Designing a minibinder against a KEOPS complex Pcc1-like subunit

The target was the KEOPS complex Pcc1-like subunit from Haloferacales.

Target sequence: MAVHPCHRATDVALRLAVPRDAAGDLHAGIRATIAGRDGVDVETVDVVALRPRLNDLTVTVDASIRLAPGVEVDDLSETVGIHEARPR

Starting binder sequence: NEEEEEEEYEELIEILMIMLEELIKIIRKLKSNGNLKKSIREALDFIEDGAETLLKGLKFAKKNGIKIDPEEFLESINEMKDLVAKLKSQ

Computed backbone of the complex, before any changes:
Amino acid sequence: MAVHPCHRATDVALRLAVPRDAAGDLHAGIRATIAGRDGVDVETVDVVALRPRLNDLTVTVDASIRLAPGVEVDDLSETVGIHEARPR
Amino acid sequence: NEEEEEEEYEELIEILMIMLEELIKIIRKLKSNGNLKKSIREALDFIEDGAETLLKGLKFAKKNGIKIDPEEFLESINEMKDLVAKLKSQ
């Protein structure tokens, strides 16, 4: 993804559901989930925890992202698959 | 000591992965029955997908040095086993 001068770099902590259709690449699936919202570019992802929930898997991620003007970290929790988002 | 704890942890992770692999094999064998009710087949599909997801997660965690809680994973695996046993009895 090209660097956008108007986007701002932000470090976030995320809790999100593992995409079941990640095509065998968990890391790529996580990046796609975070970038599912317009105005969010993912620079780095560091998976720090995996926890099972019943018959499912949740991940905790430290990510460095770039946000378009008007997009806030709190907005990320509205993205399908993201349960929680906060600045770190 | 930390070396013994790390070896015990790694052994636990391997055991969890083996348990998931065996559970997946059991589910696939049950699904090979062409006369299963649709609802039972769908429930087994759901559990199989979950087991495969947990197995992928454990392999990812091992490869990348990410610590997991083995007791949480064991609890989830045992819950899946119990569900499969109930479905098998139907």
């Amino acid at each position: 993804m090209a660097v956008h001068p108007c986007h701002r770099a932000t470090d976030v902590a995320l809790r999100l559901a593992v995409p079941r259709d990640a095509a065998g690449d968990l890391h790529a699936g996580i990046r796609a989930t975070i970038a599912g919202r317009d105005g969010v570019d993912v620079e780095t992802v560091d998976v720090v925890a995996l926890r099972p929930r019943l018959n499912d898997l949740t991940v905790t991620v430290d990510a460095s992202i770039r946000l378009a003007p008007g997009v806030e970290v709190d907005d990320l929790s509205e993205t399908v698959g993201i349960h929680e988002a906060r600045p770190r | 000591n930390e070396e013994e704890e790390e070896e015990e942890y790694e052994e636990l992770i391997e055991i969890l992965m083996i348990m998931l692999e065996e559970l997946i094999k059991i589910i696939r064998k049950l699904k090979s029955n062409g006369n299963l009710k649709k609802s039972i087949r769908e429930a087994l599909d759901f559990i199989e997908d979950g087991a495969e997801t947990l197995l992928k997660g454990l392999k990812f965690a091992k490869k990348n040095g990410i610590k997991i809680d083995p007791e949480e994973f064991l609890e989830s695996i045992n819950e899946m086993k119990d569900l499969v046993a109930k479905l098998k009895s139907q």

All structures and binding effects described here came from computation, not measurement.

In silico, F73W raised affinity for the target. Binder Phe73, on helix 3, had rested against target Pro52 and Leu57. Tryptophan kept both and reached target Leu50, which binder Phe60 now touched too, so the larger ring probably filled this hydrophobic patch better. This mutant became the running best.

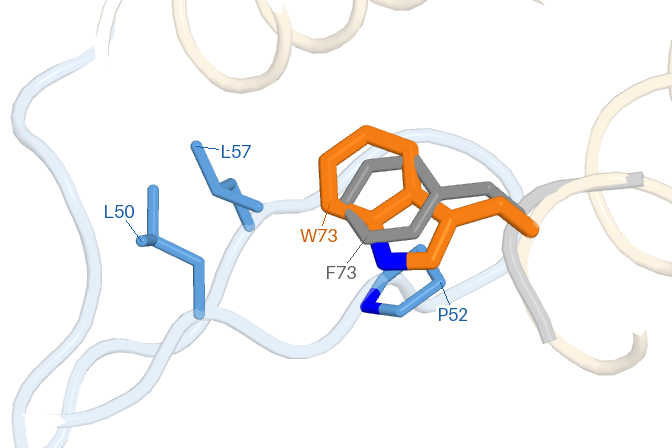
F73W beside target Leu50, Pro52 and Leu57, with the old side chain gray, the new one orange and target residues blue. Each close-up shows one of several predicted models, with close polar atoms joined by dashes; the text goes by what most predictions agree on, which may be fewer bonds.

The F60M mutant was predicted to lose affinity and was dropped. Methionine at this helix 2 position met the same target residues as phenylalanine, namely Leu26, His27, Val47 and Leu50, so the contacts did not explain the loss.

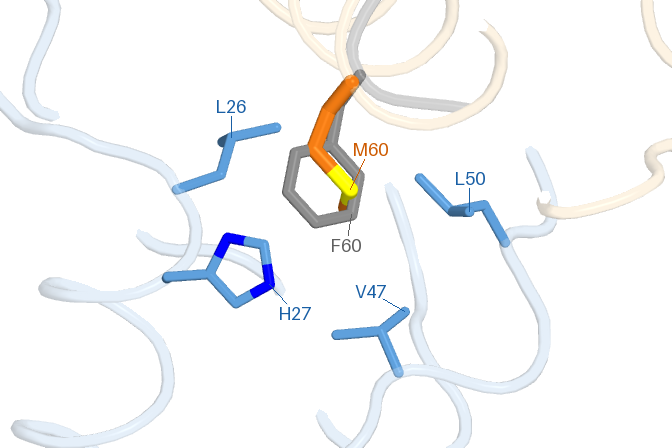
F60M with target Leu26, His27, Val47 and Leu50.

Against the running best, the modelled binding of I47L+I66L was judged worse. Binder residue 47, on helix 2, gave up a glancing contact with target Asn55. In the binder's loop, Leu66 traded target Val47 for Val48 and Ala49, while binder Phe60 lost target Leu50. The rearranged packing may have been responsible, and neither change was kept.

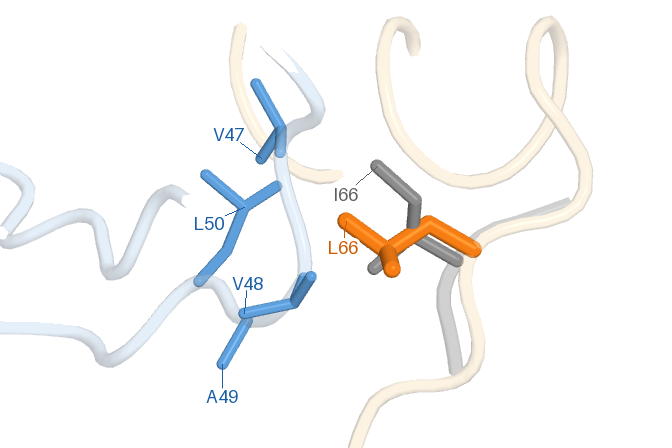
I66L with target Val47, Val48, Ala49 and Leu50.

Adding I47T+E72R was expected to weaken binding. Binder Thr47 grazed target Asn55 much as isoleucine had. On helix 3, however, binder Glu72 had formed a salt bridge with target Arg51, and arginine put two positive charges together instead. Repulsion seemed the likeliest cause, though binder Phe60 again lost target Leu50. The pair was discarded.

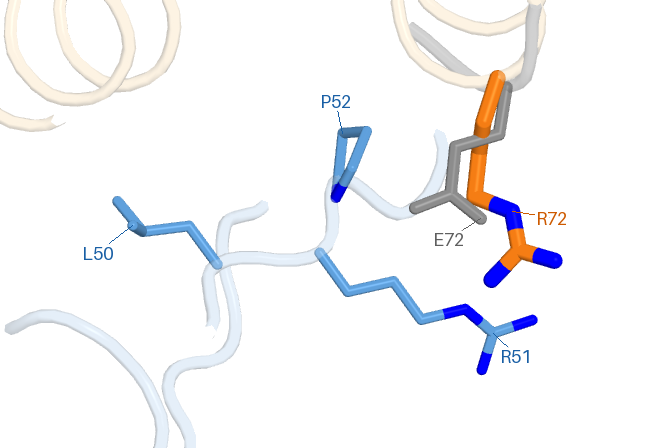
E72R with target Leu50, Arg51 and Pro52.

For I66F, the takeaway was that predicted binding deteriorated sharply. The loop isoleucine had touched target Val47 and Leu50, and phenylalanine added Val48 and Ala49, with further contacts appearing elsewhere. These gains did not account for the result, though the ring may have been awkward for the loop to accommodate. Isoleucine stayed.

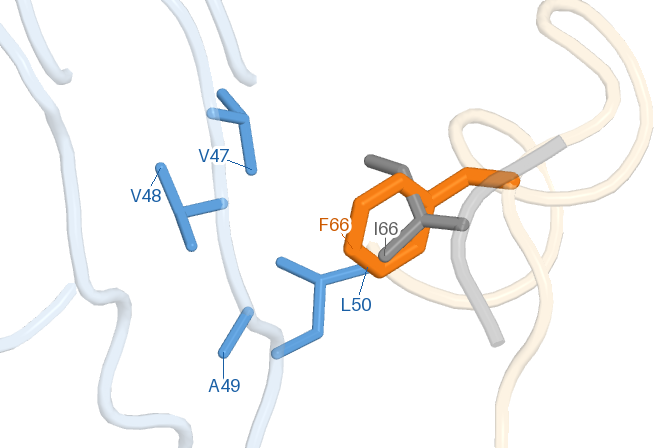
I66F with target Val47, Val48, Ala49 and Leu50.

In silico, F46D+T53L, both on helix 2, increased affinity. Binder Phe46 had lain against target Asn55, whereas aspartate hydrogen-bonded to it and formed a salt bridge with target Arg20. Binder Leu53 kept threonine's contact with target Leu57 and extended to Val18 and Arg20. Either charge pairing or broader packing could have helped, and both changes were carried forward.

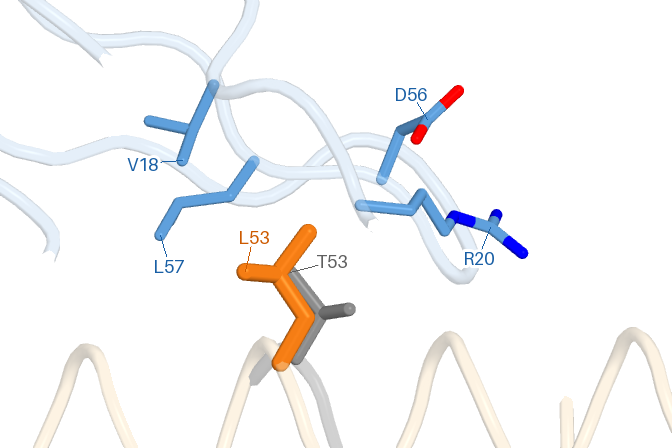
T53L with target Val18, Arg20, Asp56 and Leu57.

The G50Q+S76T mutant was predicted to gain affinity and became the running best. Binder Gly50, on helix 2, had scarcely reached the target. Glutamine lay against target Arg20, Leu54, Asn55 and Asp56 and hydrogen-bonded to the backbone of Arg53 and Asp56. On helix 3, binder Thr76 kept target Pro52 and gained Arg53, but lost serine's hydrogen bond to the target Leu54 backbone. Binder Asp46 also lost its bonds to target Asn55. Glutamine's grip on this target loop plausibly outweighed the losses, although it was never tested alone.

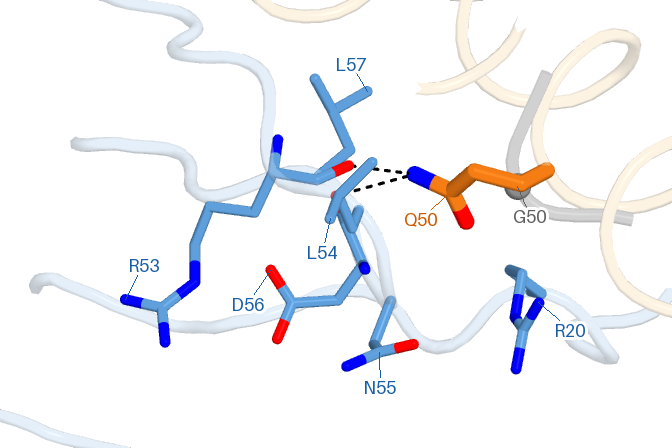
G50Q with target Arg20 and Arg53 through Leu57.

Compared with the running best, L54G+E72Q was judged far worse in modelled binding and was set aside. Binder Leu54, on helix 2, had covered target Pro52 and Leu57, while glycine made no lasting contact. Binder Gln72 stayed against target Arg51 and Pro52 but lacked the salt bridge. Lost packing, lost charge pairing and glycine's tendency to loosen helices could all have contributed.

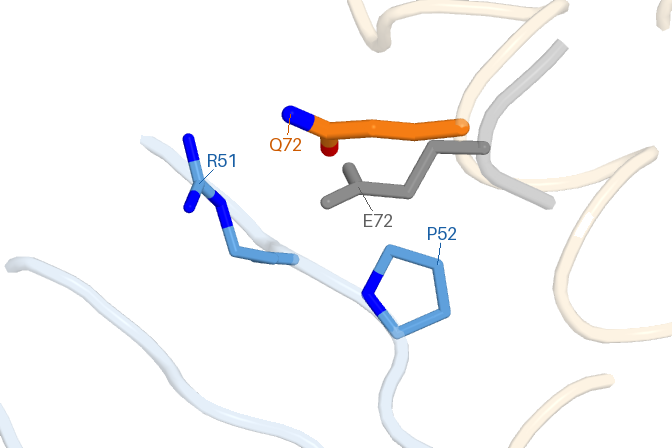
E72Q with target Arg51 and Pro52.

Adding K86S was expected to make little difference to binding. Neither lysine nor serine at this helix 3 position had a persistent contact with the target, and the running best was unchanged.

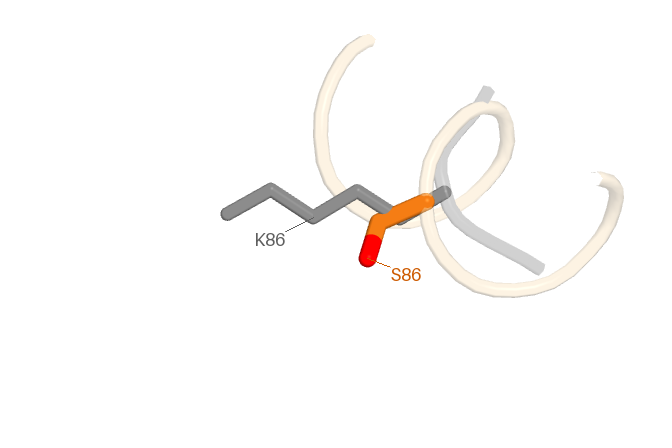
K86S, with no target residue near enough to be drawn.

For K56D+F60M, the upshot was that predicted binding improved, and both changes were kept. On helix 2, binder Asp56 hydrogen-bonded to the target Gly24 backbone, as lysine had, and also leaned on target Leu26. Binder Met60 added target Ile30 to phenylalanine's partners, and binder Leu53 gained target Ala22 and Ala23. Since F60M alone had been unfavorable earlier, either K56D drove the gain or methionine suited its altered surroundings.

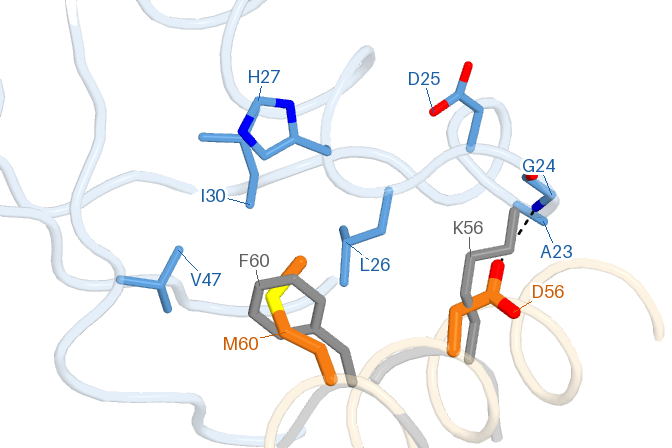
K56D+F60M with target Gly24, Leu26, His27, Ile30 and Val47.

In silico, D56E+G57D lowered affinity greatly, and the binder shifted on the target. Binder Glu56 lost aspartate's contacts with target Gly24 and Leu26. Binder Gly57, on helix 2, had sat just within reach of target Leu26, Leu50 and Leu57, probably a poor place for a carboxylate. In the new pose, binder Asp57 paired with target Arg20, which lost its contacts with binder Asp46 and Asp49. The mutant was rejected.

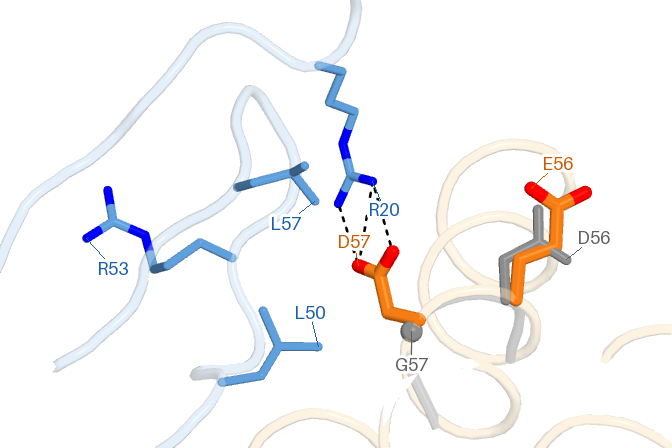
D56E+G57D with target Arg20, Leu50, Arg53 and Leu57, the old binder superposed on the new pose.

The D46E+L53A mutant was predicted to lose a great deal of affinity and was not kept. Despite retaining the charge, binder Glu46 lost the salt bridge to target Arg20. Binder Leu53 had spanned target Arg20, Ala22, Ala23, Asp56 and Leu57, whereas alanine only brushed Arg20 and Leu57. Binder Asp56 and Met60 also shed contacts, suggesting that helix 2 sat less snugly.

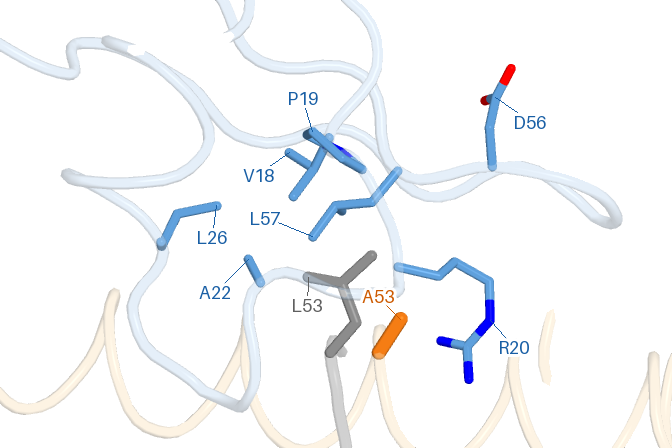
L53A with target Val18, Arg20, Ala22, Asp56 and Leu57.

Set against the running best, L53Q+E79V was judged much worse in computed binding and was dropped. Binder Gln53 hydrogen-bonded to the target Pro19 backbone but gave up target Ala22, Ala23 and Asp56. On helix 3, binder Val79 settled against target Leu54, which glutamate had only skimmed. Putting a polar group in leucine's place seemed the likelier problem, though the changes were not separated.

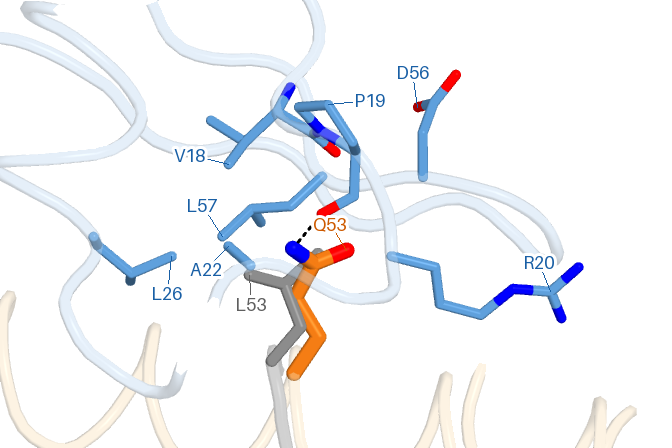
L53Q with target Pro19, Arg20, Ala22, Asp56 and Leu57.

Adding I66L+T76I was expected to leave binding about the same, so neither was adopted. Binder Leu66 kept target Val47 and added Val48 and Leu50, while binder Ile76 met target Pro52 and Arg53 just as threonine had. Once again, extra contacts from the loop came with no predicted benefit.

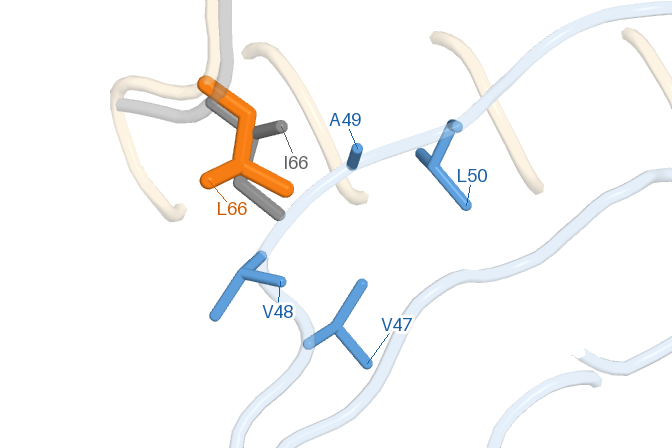
I66L with target Val47, Val48, Ala49 and Leu50.

The verdict on D49E+Q50N was that predicted binding deteriorated. Binder Glu49, on helix 2, turned aspartate's contact with target Arg20 into a salt bridge. Binder Asn50 added a hydrogen bond to the target Leu54 backbone but lost glutamine's packing against target Leu54 and Asp56, and binder Met60 lost target Ile30. The new polar interactions apparently did not repay the lost packing, and the pair was left out.

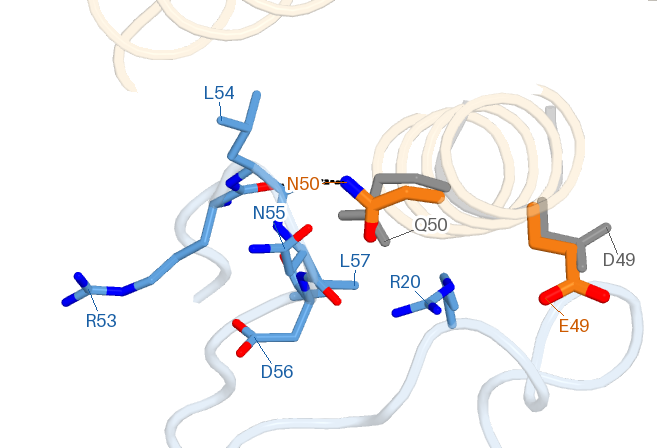
D49E+Q50N with target Arg20 and Arg53 through Leu57.

In silico, I68E+W73M reduced affinity steeply and was rejected. Binder Trp73 had covered target Leu50, Pro52 and Leu57, but methionine reached only Pro52. In the binder's loop, Glu68 brought a charged side chain against target Leu50, which isoleucine had hardly touched. Both changes probably suited this hydrophobic patch poorly.

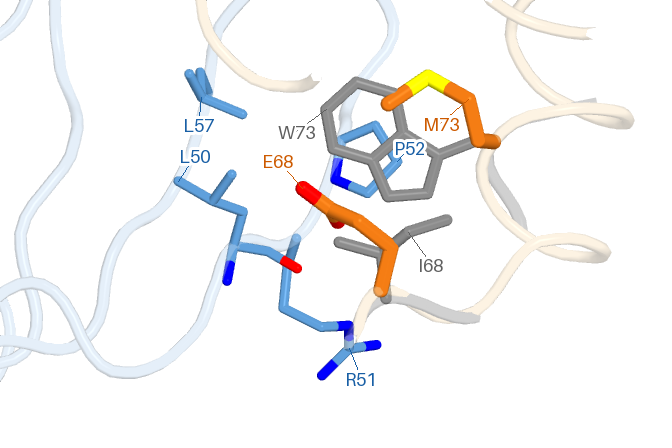
I68E+W73M with target Leu50, Arg51, Pro52 and Leu57.

The best design overall carried F46D+G50Q+T53L+K56D+F60M+F73W+S76T. It was predicted to bind far better than the starting binder, and its interface was modelled with confidence.

Final binder sequence: NEEEEEEEYEELIEILMIMLEELIKIIRKLKSNGNLKKSIREALDDIEDQAELLLDGLKMAKKNGIKIDPEEWLETINEMKDLVAKLKSQ

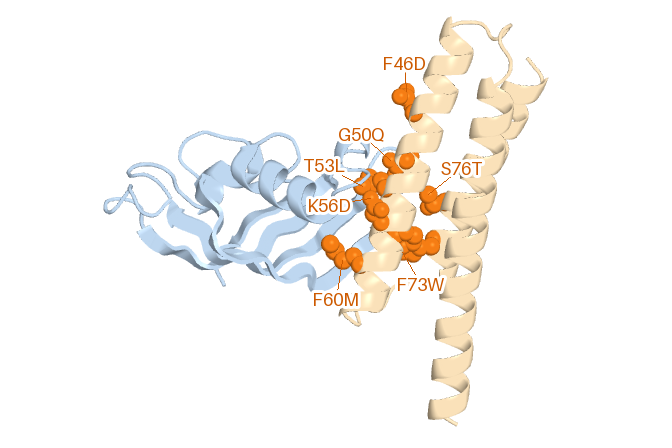
The whole final complex, with the target pale blue, the binder pale orange and side chains that differ from the start as orange spheres.

The predictions favored a binder that covered the target's hydrophobic surface from helices 2 and 3. The clearest case, tested alone, was tryptophan at binder position 73, over target Leu50, Pro52 and Leu57. Paired changes supported leucines at binder positions 53 and 54. Binder position 60 carried a hydrophobic side chain toward target Leu26 and Val47, with methionine favored only in a later design alongside binder Asp56. Around this core, the favored binder offered Asp46 to target Arg20, Glu72 to target Arg51, and Gln50 to the backbone of the target loop from Arg53 to Asp56, while binder Thr76 rested on target Pro52.

The predictions argued against shrinking the core side chains or making them polar, putting phenylalanine at binder position 66, replacing binder Gly57 with an acid, or removing the negative charge at position 72, although most of these warnings rested on paired changes. Side-chain length seemed to matter even for the conservative swaps at binder positions 46 and 50, and added contacts alone were no guarantee of better predicted binding.